# Varying a minibinder against the repressor YtrA

An arginine stands beside a stretch of hydrophobic helical surface on YtrA, an HTH-type transcriptional repressor from Coriobacteriia. It offers a binder a positive charge, hydrogen-bond donors and a long aliphatic stem to lean against.

Target sequence: MFETLRVNDASGVPVWIQIRNHMLFLIRSGQLRPGDTLPTVRELAVRLGVNYNTIHKVYQDLETDGLVLSGRGKRSTIADIDREALALPDSPVDAVIGELVRVVRETGMTREDALARIGEALATLED

The starting binder has 80 residues and meets the target mainly through two helices: HDGLSPPERERVQRQIEGILRKLQQIAEQFQAAADRVLARSSSDKARMEADNLLANKEQVEQILEVLKEDAEPAARRRAQ

Here is the predicted structure of the unmutated complex.
């Protein structure tokens, strides 16, 4: 799941924002589920080739927002939360991702079914 | 099998299409906003604001690309 995360240094976007937004996407899409363990800050920093403090900042931000649980000497885990009840930083992107997650959840689709339908939709949009 | 009737399945498909189209529109809106900022000023402050708007556009484009990659039939078959 983190293998698809790409940091684009040429974009002008601060790196910590790119990482935070991708993790929010994984959480909202259900790819990161309540109770899932996250890589350590060091592991993710090495994987992405970024400064330890950058990843630490992202994890702290997500913890402050109630999305991640961590403690001293423990791996961070995804919080058991009602995603719609969270006080997430509002953005048009986050709102639309929330709609997608809601449709998938309310329909009872498996991940495979949801991906198949998303693939069909993306093919339609390219036309 | 998802247990949906054909009309329900079509409605859900159109709903997903509409949601993904909103993401495309948001990316276009960020581009247009950045263009508007730069058309009004060439200051360093305007360039920084435009860069932030373009960063949001790039985030949307990356999300769409990740979804496209995850939805590819070959990747889906391997995940099974």
């Amino acid at each position: 799941m983190f293998e698809t995360l790409r940091v684009n240094d040429a974009s002008g976007v601060p790196v910590w924002i790119q990482i935070r937004n991708h993790m929010l996407f994984l959480i909202r899409s259900g790819q990161l589920r309540p109770g899932d363990t996250l890589p350590t800050v060091r592991e993710l920093a090495v994987r992405l080739g970024v400064n330890y403090n950058t990843i630490h900042k992202v994890y702290q931000d997500l913890e402050t927002d109630g999305l991640v649980l961590s403690g001293r000497g423990k791996r961070s885990t995804i919080a058991d939360i009602d995603r719609e009840a969270l006080a997430l930083p509002d953005s048009p992107v986050d709102a639309v991702i929330g709609e997608l997650v809601r449709v998938v959840r309310e329909t009872g689709m498996t991940r495979e079914d949801a991906l198949a339908r998303i693939g069909e939709a993306l093919a339609t949009l390219e036309d | 099998h998802d247990g949906l009737s054909p009309p329900e399945r079509e409605r859900v498909q159109r709903q997903i299409e509409g949601i993904l189209r909103k993401l495309q529109q948001i990316a276009e809106q960020f581009q247009a906003a950045a263009d508007r900022v730069l058309a009004r000023s060439s200051s360093d402050k305007a360039r920084m604001e435009a860069d932030n708007l373009l960063a949001n556009k790039e985030q949307v484009e990356q999300i769409l690309e990740v979804l496209k990659e995850d939805a590819e039939p070959a990747a889906r078959r391997r995940a099974q």

That arginine is target R117. Binder helix 1 runs past it and across target V96, L100 and L125, while helix 2 reaches target N21, H22 and F25. None of these binders was made or assayed; all structures and binding effects are predictions. Each trial mutates the best design so far, called the template, and is compared with it.

## Trial 1: I26W

With I26W, predicted affinity falls. The isoleucine, on helix 1, nestles against target P92, V93 and V96, whereas tryptophan keeps only the proline. Its broad, rigid ring probably fits this patch less well than a compact, branched side chain. The template keeps I26.

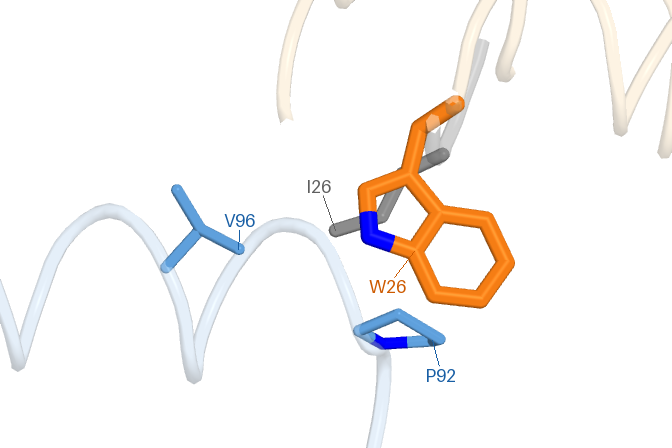
I26W near target P92 and V96, with the old side chain in gray, the new one in orange and target residues in blue. In every panel, a dashed line is a polar contact in that particular model; the description keeps to bonds found in a majority of the models.

## Trial 2: E17N and L23Y

The pair E17N and L23Y scores far below the template and is dropped. On helix 1, E17 originally lies against target A121 and T124, and L23 against target V96. The variant cannot be placed reliably, so its contacts are unknown. A bulky, hydroxyl-bearing tyrosine may crowd a nonpolar site, but either mutation could be responsible.

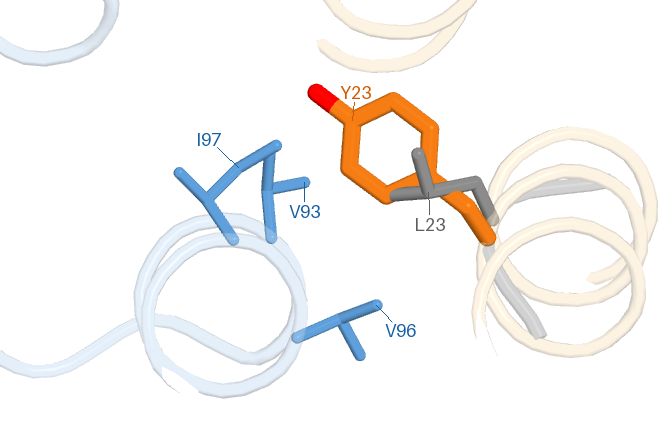
L23Y with target V93, V96 and I97.

## Trial 3: E58I

E58I leaves predicted affinity about level. This helix 2 position trades a contact with target S11 for others with target V13 and Q18. Binder M48, D51 and L54 also gain contacts, while binder Q59 loses its packing against target N21. The rearrangement brings no net benefit, and E58 stays.

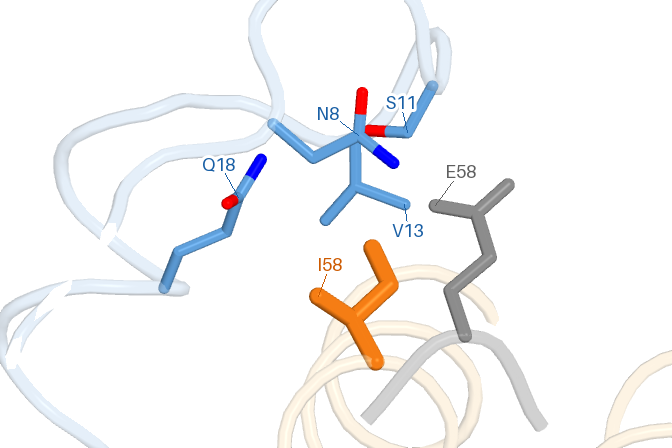
E58I among target N8, S11, V13 and Q18.

## Trial 4: R21Y

The calculation is indifferent to R21Y. Arginine and tyrosine both rest on target L125 from helix 1, suggesting that an aliphatic stem serves this leucine as well as an aromatic ring does. The template is unchanged.

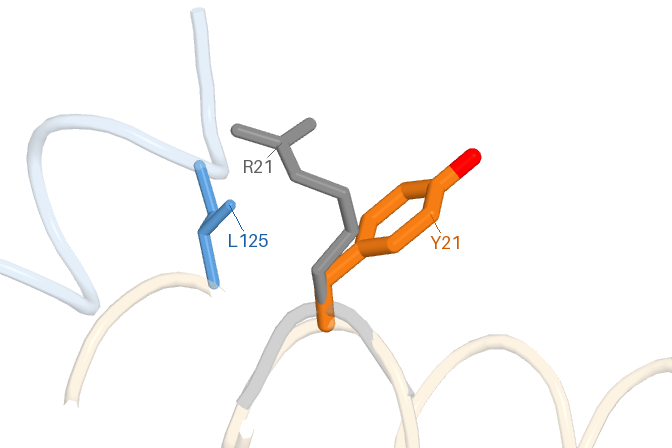
R21Y beside target L125.

## Trial 5: L67E and R76K

Together, L67E and R76K are strongly disfavored by the calculation. In the template's helix 2, L67 meets target F25 and I118, and R76 meets target A116; the variant has no dependable pose. Placing a carboxylate among hydrophobic side chains costs it its water, a likelier cause than exchanging one basic residue for another, though the trial does not separate them. Neither is kept.

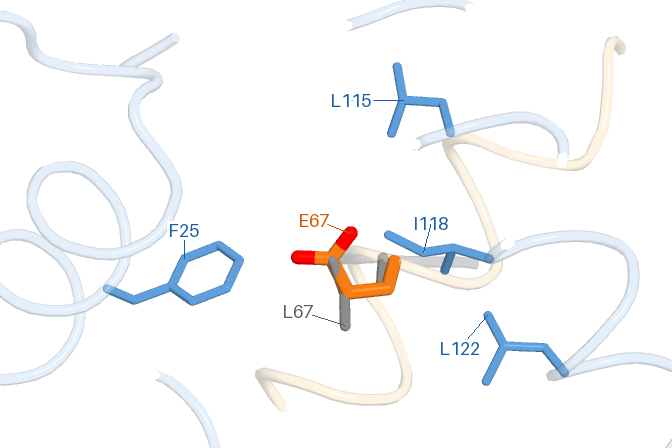
L67E with target F25, L115, I118 and L122.

## Trial 6: L4A and L20F

A binder carrying L4A and L20F is predicted to bind far worse and is set aside. Binder L4, in the opening loop, had touched target T107, while L20 on helix 1 had fitted among target I118, A121 and L122. No trustworthy complex emerges. Alanine may give up useful packing, phenylalanine may overfill the leucine's space, or both.

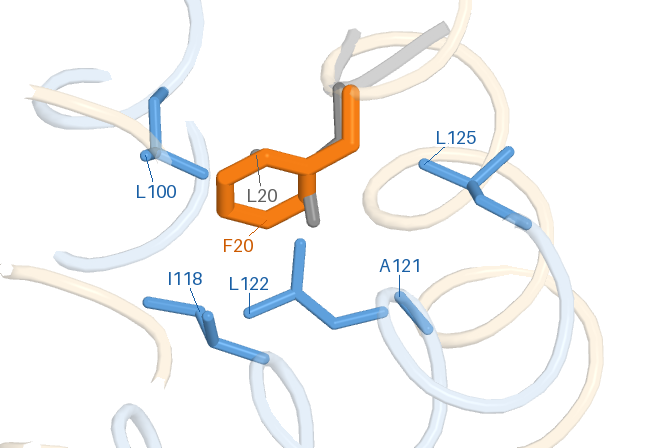
L20F with target L100, I118, A121, L122 and L125.

## Trial 7: V60L and I63V

Predicted affinity falls steeply with V60L and I63V, so the template stands. These helix 2 positions originally contact target V93 and F25, respectively, and how the variant docks is uncertain. Both mutations preserve hydrophobicity, one adding a carbon and the other removing one, which suggests that exact shape matters here.

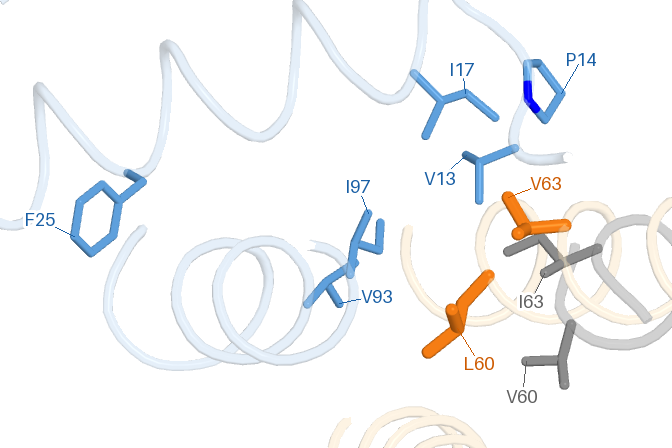
V60L and I63V with target I17, F25, V93 and I97.

## Trial 8: R9G

R9G scores above the template. The binder's arginine on helix 1 had pressed against target R117, bringing positive charges together. Glycine instead hydrogen-bonds to R117 through its backbone. Binder D2 and L4 gain packing against target D113 and M109, respectively, although binder Q59 slips off target N21.

Glycine usually destabilizes a helix, but relief from repulsion and crowding plausibly outweighs that cost. R9G enters the template.

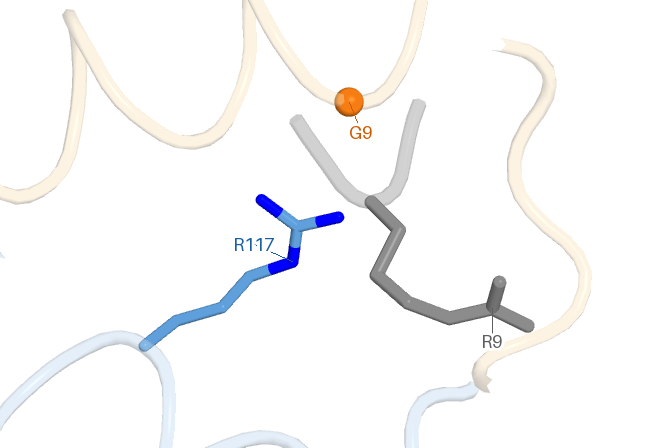
R9G beside target R117.

## Trial 9: Q62N

Q62N makes no appreciable difference to predicted affinity. Neither amide holds a lasting contact with the target from this helix 2 position, so shortening the side chain has little to alter. The template retains Q62.

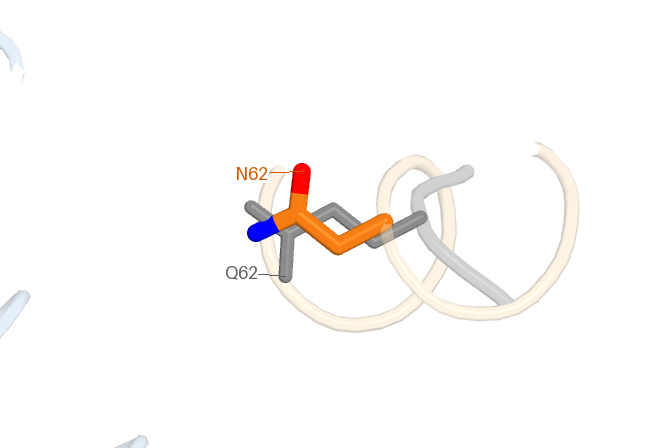
Q62N, with no target residue near enough to be drawn.

## Trial 10: E17H and L67W

E17H with L67W scores about even with the template. Histidine keeps the glutamate's contact with target A121, reaches target L125 and hydrogen-bonds to target T124. Where L67 only grazes the target in this template, tryptophan lies against target L100 and I118 and hydrogen-bonds to the backbone of target G12. The richer contacts do not explain the flat result, but position 67 evidently tolerates a large ring. Neither mutation is adopted.

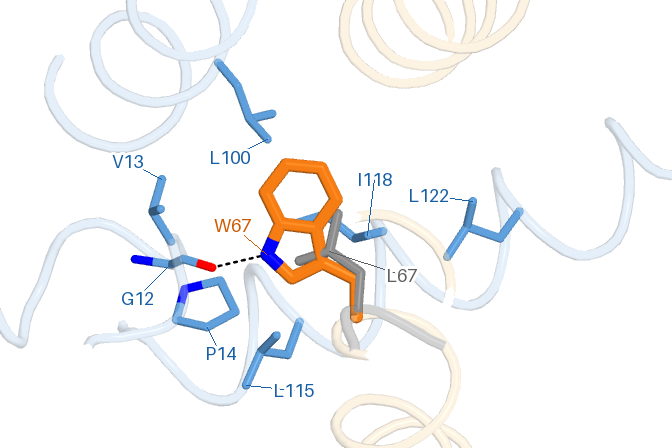
L67W with target G12, L100, L115, I118 and L122.

## Trial 11: G9W and E58V

The combination of G9W and E58V is predicted to bind worse. Tryptophan covers target M109 and R117, but the backbone hydrogen bond to R117 disappears, as does binder D2's salt bridge to it. Valine on helix 2 merely brushes target S11 and V13. Since E58I was neutral earlier, bulk at position 9 is the more plausible cause. G9 and E58 remain.

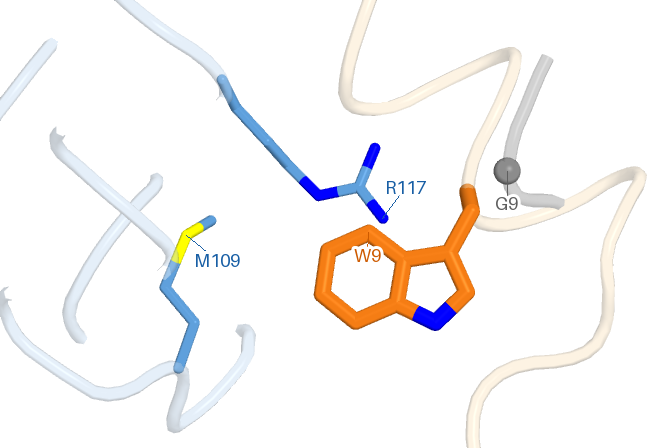
G9W beside target M109 and R117.

## Trial 12: F30M

Predicted affinity holds steady with F30M. The phenylalanine on helix 1 only skims target V93, and methionine finds no consistent partner, so there seems to be little to lose. F30 is retained.

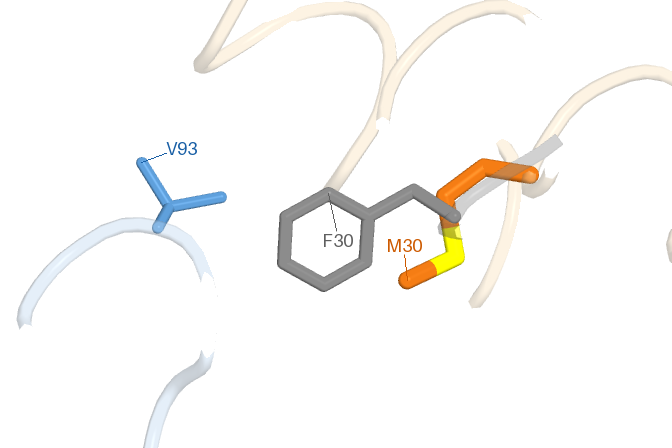
F30M near target V93.

## Trial 13: N52Y and E58N

N52Y and E58N together are neither favored nor disfavored. On helix 2, position 52 gives up a faint contact with target I17, while position 58, previously free, settles against target V13. These modest shifts may cancel or simply matter little, and the template stays as it is.

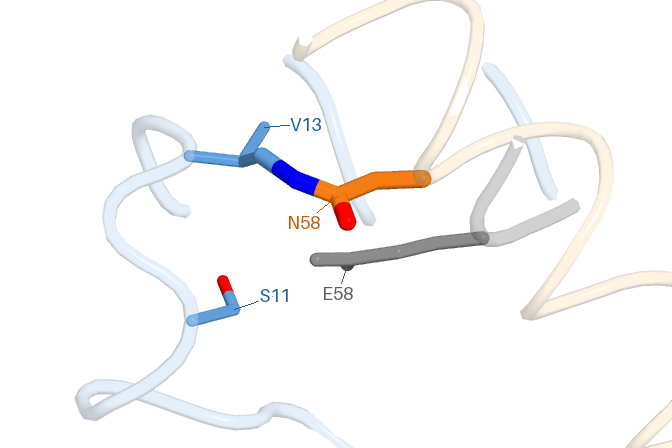
E58N near target S11 and V13.

## Trial 14: Q59V and Q62N

With Q59V and Q62N, predicted affinity rises. Neither glutamine on helix 2 had a stable hold on the target. Now V59 sits against target N21, H22 and F25, and N62 hydrogen-bonds to the backbone of target R6. Binder N52 also gains hydrogen bonds to target N21, and binder D51 meets target P14.

Q62N alone changed little on this same template, so the gain appears to need valine, whether by itself or in cooperation with asparagine. A short nonpolar side chain may let the helix seat more closely against the target's rings. Both mutations are carried forward.

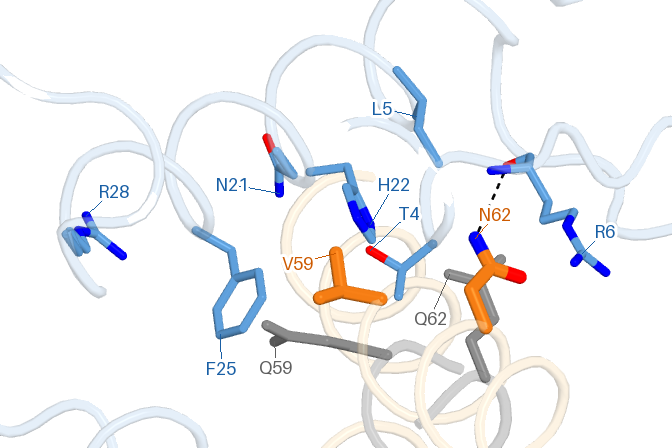
Q59V and Q62N with target R6, N21, H22 and F25.

## Trial 15: Q13H and A71Y

The calculation disfavors Q13H with A71Y. On helix 1, Q13 hydrogen-bonds to both the backbone and side chain of target R117; histidine abandons these bonds and lies against target E120 and A121. On helix 2, tyrosine contacts target A116 and G119, where alanine had lightly touched target L115 and G119. Losing the grip on R117 is a reasonable explanation, though tyrosine's bulk may contribute. Both mutations are discarded.

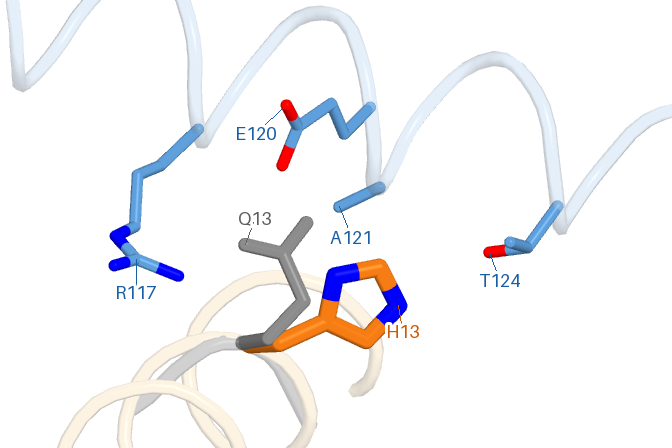
Q13H with target R117, E120, A121 and T124.

## Trial 16: Q24M and A71G

The variant with Q24M and A71G is predicted to bind better and becomes the template. Methionine on helix 1 keeps the glutamine's partner, target L125, and offers it a more hydrophobic surface. Glycine, like alanine, makes only glancing contact around target L115 and G119, but binder A75, a turn further along, now reaches target A116. Binder L20 shifts from target A121 to I118.

Better matching at the leucine or a closer approach of helix 2 could account for the gain, which comes despite binder E72 nearing the similarly charged target E126.

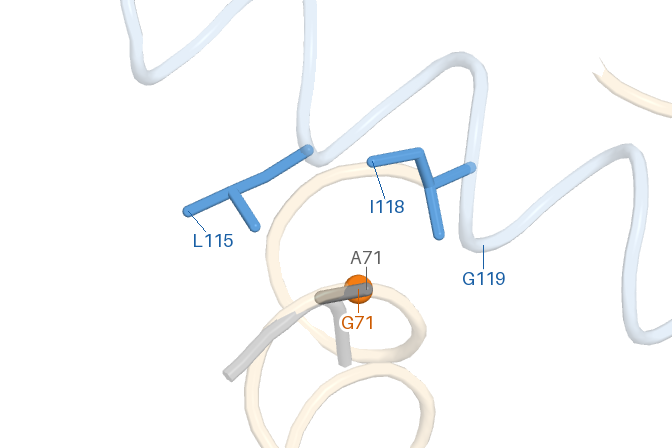
A71G near target L115, I118 and G119.

## Trial 17: R77Y

R77Y scores below the template. The arginine, near the end of helix 2, forms a salt bridge with target E112, whereas the uncharged tyrosine has no persistent contact. Binder A74 also loses its hold on target L115 and A116. The charge pair probably anchors this end of the helix, and R77 stays.

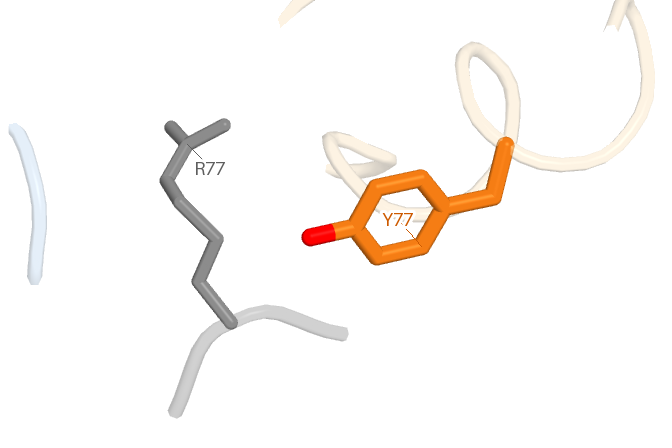
R77Y, with no target residue close enough to be shown.

## Trial 18: D70E

D70E is predicted to bind about as well as the template. Either acid on helix 2 touches target L115 and sits near the negative charge of target E3. The longer glutamate adds a salt bridge to target R111, perhaps offset by the cost of desolvating and ordering flexible side chains. The mutation is not kept.

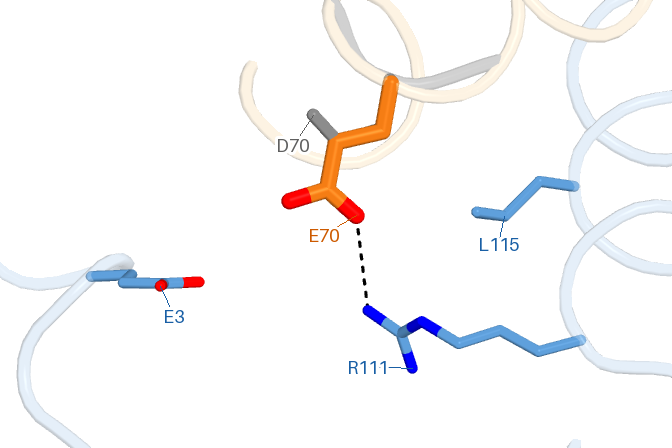
D70E with target E3, R111 and L115.

## The resulting design and what YtrA asks of a binder

The best design carries R9G, Q24M, Q59V, Q62N and A71G. It is predicted to bind far better than the start, and its interface is modelled with confidence.

Final sequence: HDGLSPPEGERVQRQIEGILRKLMQIAEQFQAAADRVLARSSSDKARMEADNLLANKEVVENILEVLKEDGEPAARRRAQ

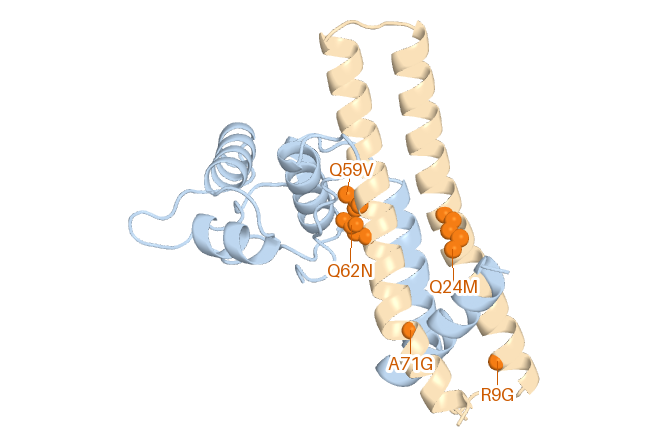
The whole final complex, with the target in pale blue, the binder in pale orange and side chains that differ from the start as orange spheres.

The predictions favor a closely fitted, largely aliphatic core. On helix 1, binder I16, I19, L20, L23 and I26 cover the target surface formed by V93, V96, L100, I118 and L122, with M24 against target L125. On helix 2, binder V59 and I63 meet target F25, V60 meets target V93, and L67 meets target I118. Position 67 appears to accept extra bulk more readily than charge.

Around target R117, the favored arrangement is an acid at binder position 2, glycine at 9 and a hydrogen-bonding glutamine at 13. Helix 2 adds polar anchors: N62, in company with V59, bonds to the backbone of target R6, and a positive side chain at 77 pairs with target E112. A very small residue seems to suit binder position 71.

The predictions argue against arginine at binder position 9, tryptophan at 26 and loss of the charge at 77. Paired mutations also cast doubt on aromatic rings at 9, 20 and 23, an acid at 67, and even small changes of shape at 60 and 63. Added contacts alone often leave predicted affinity unchanged; the calculation prefers side chains whose size and charge match the surface they face.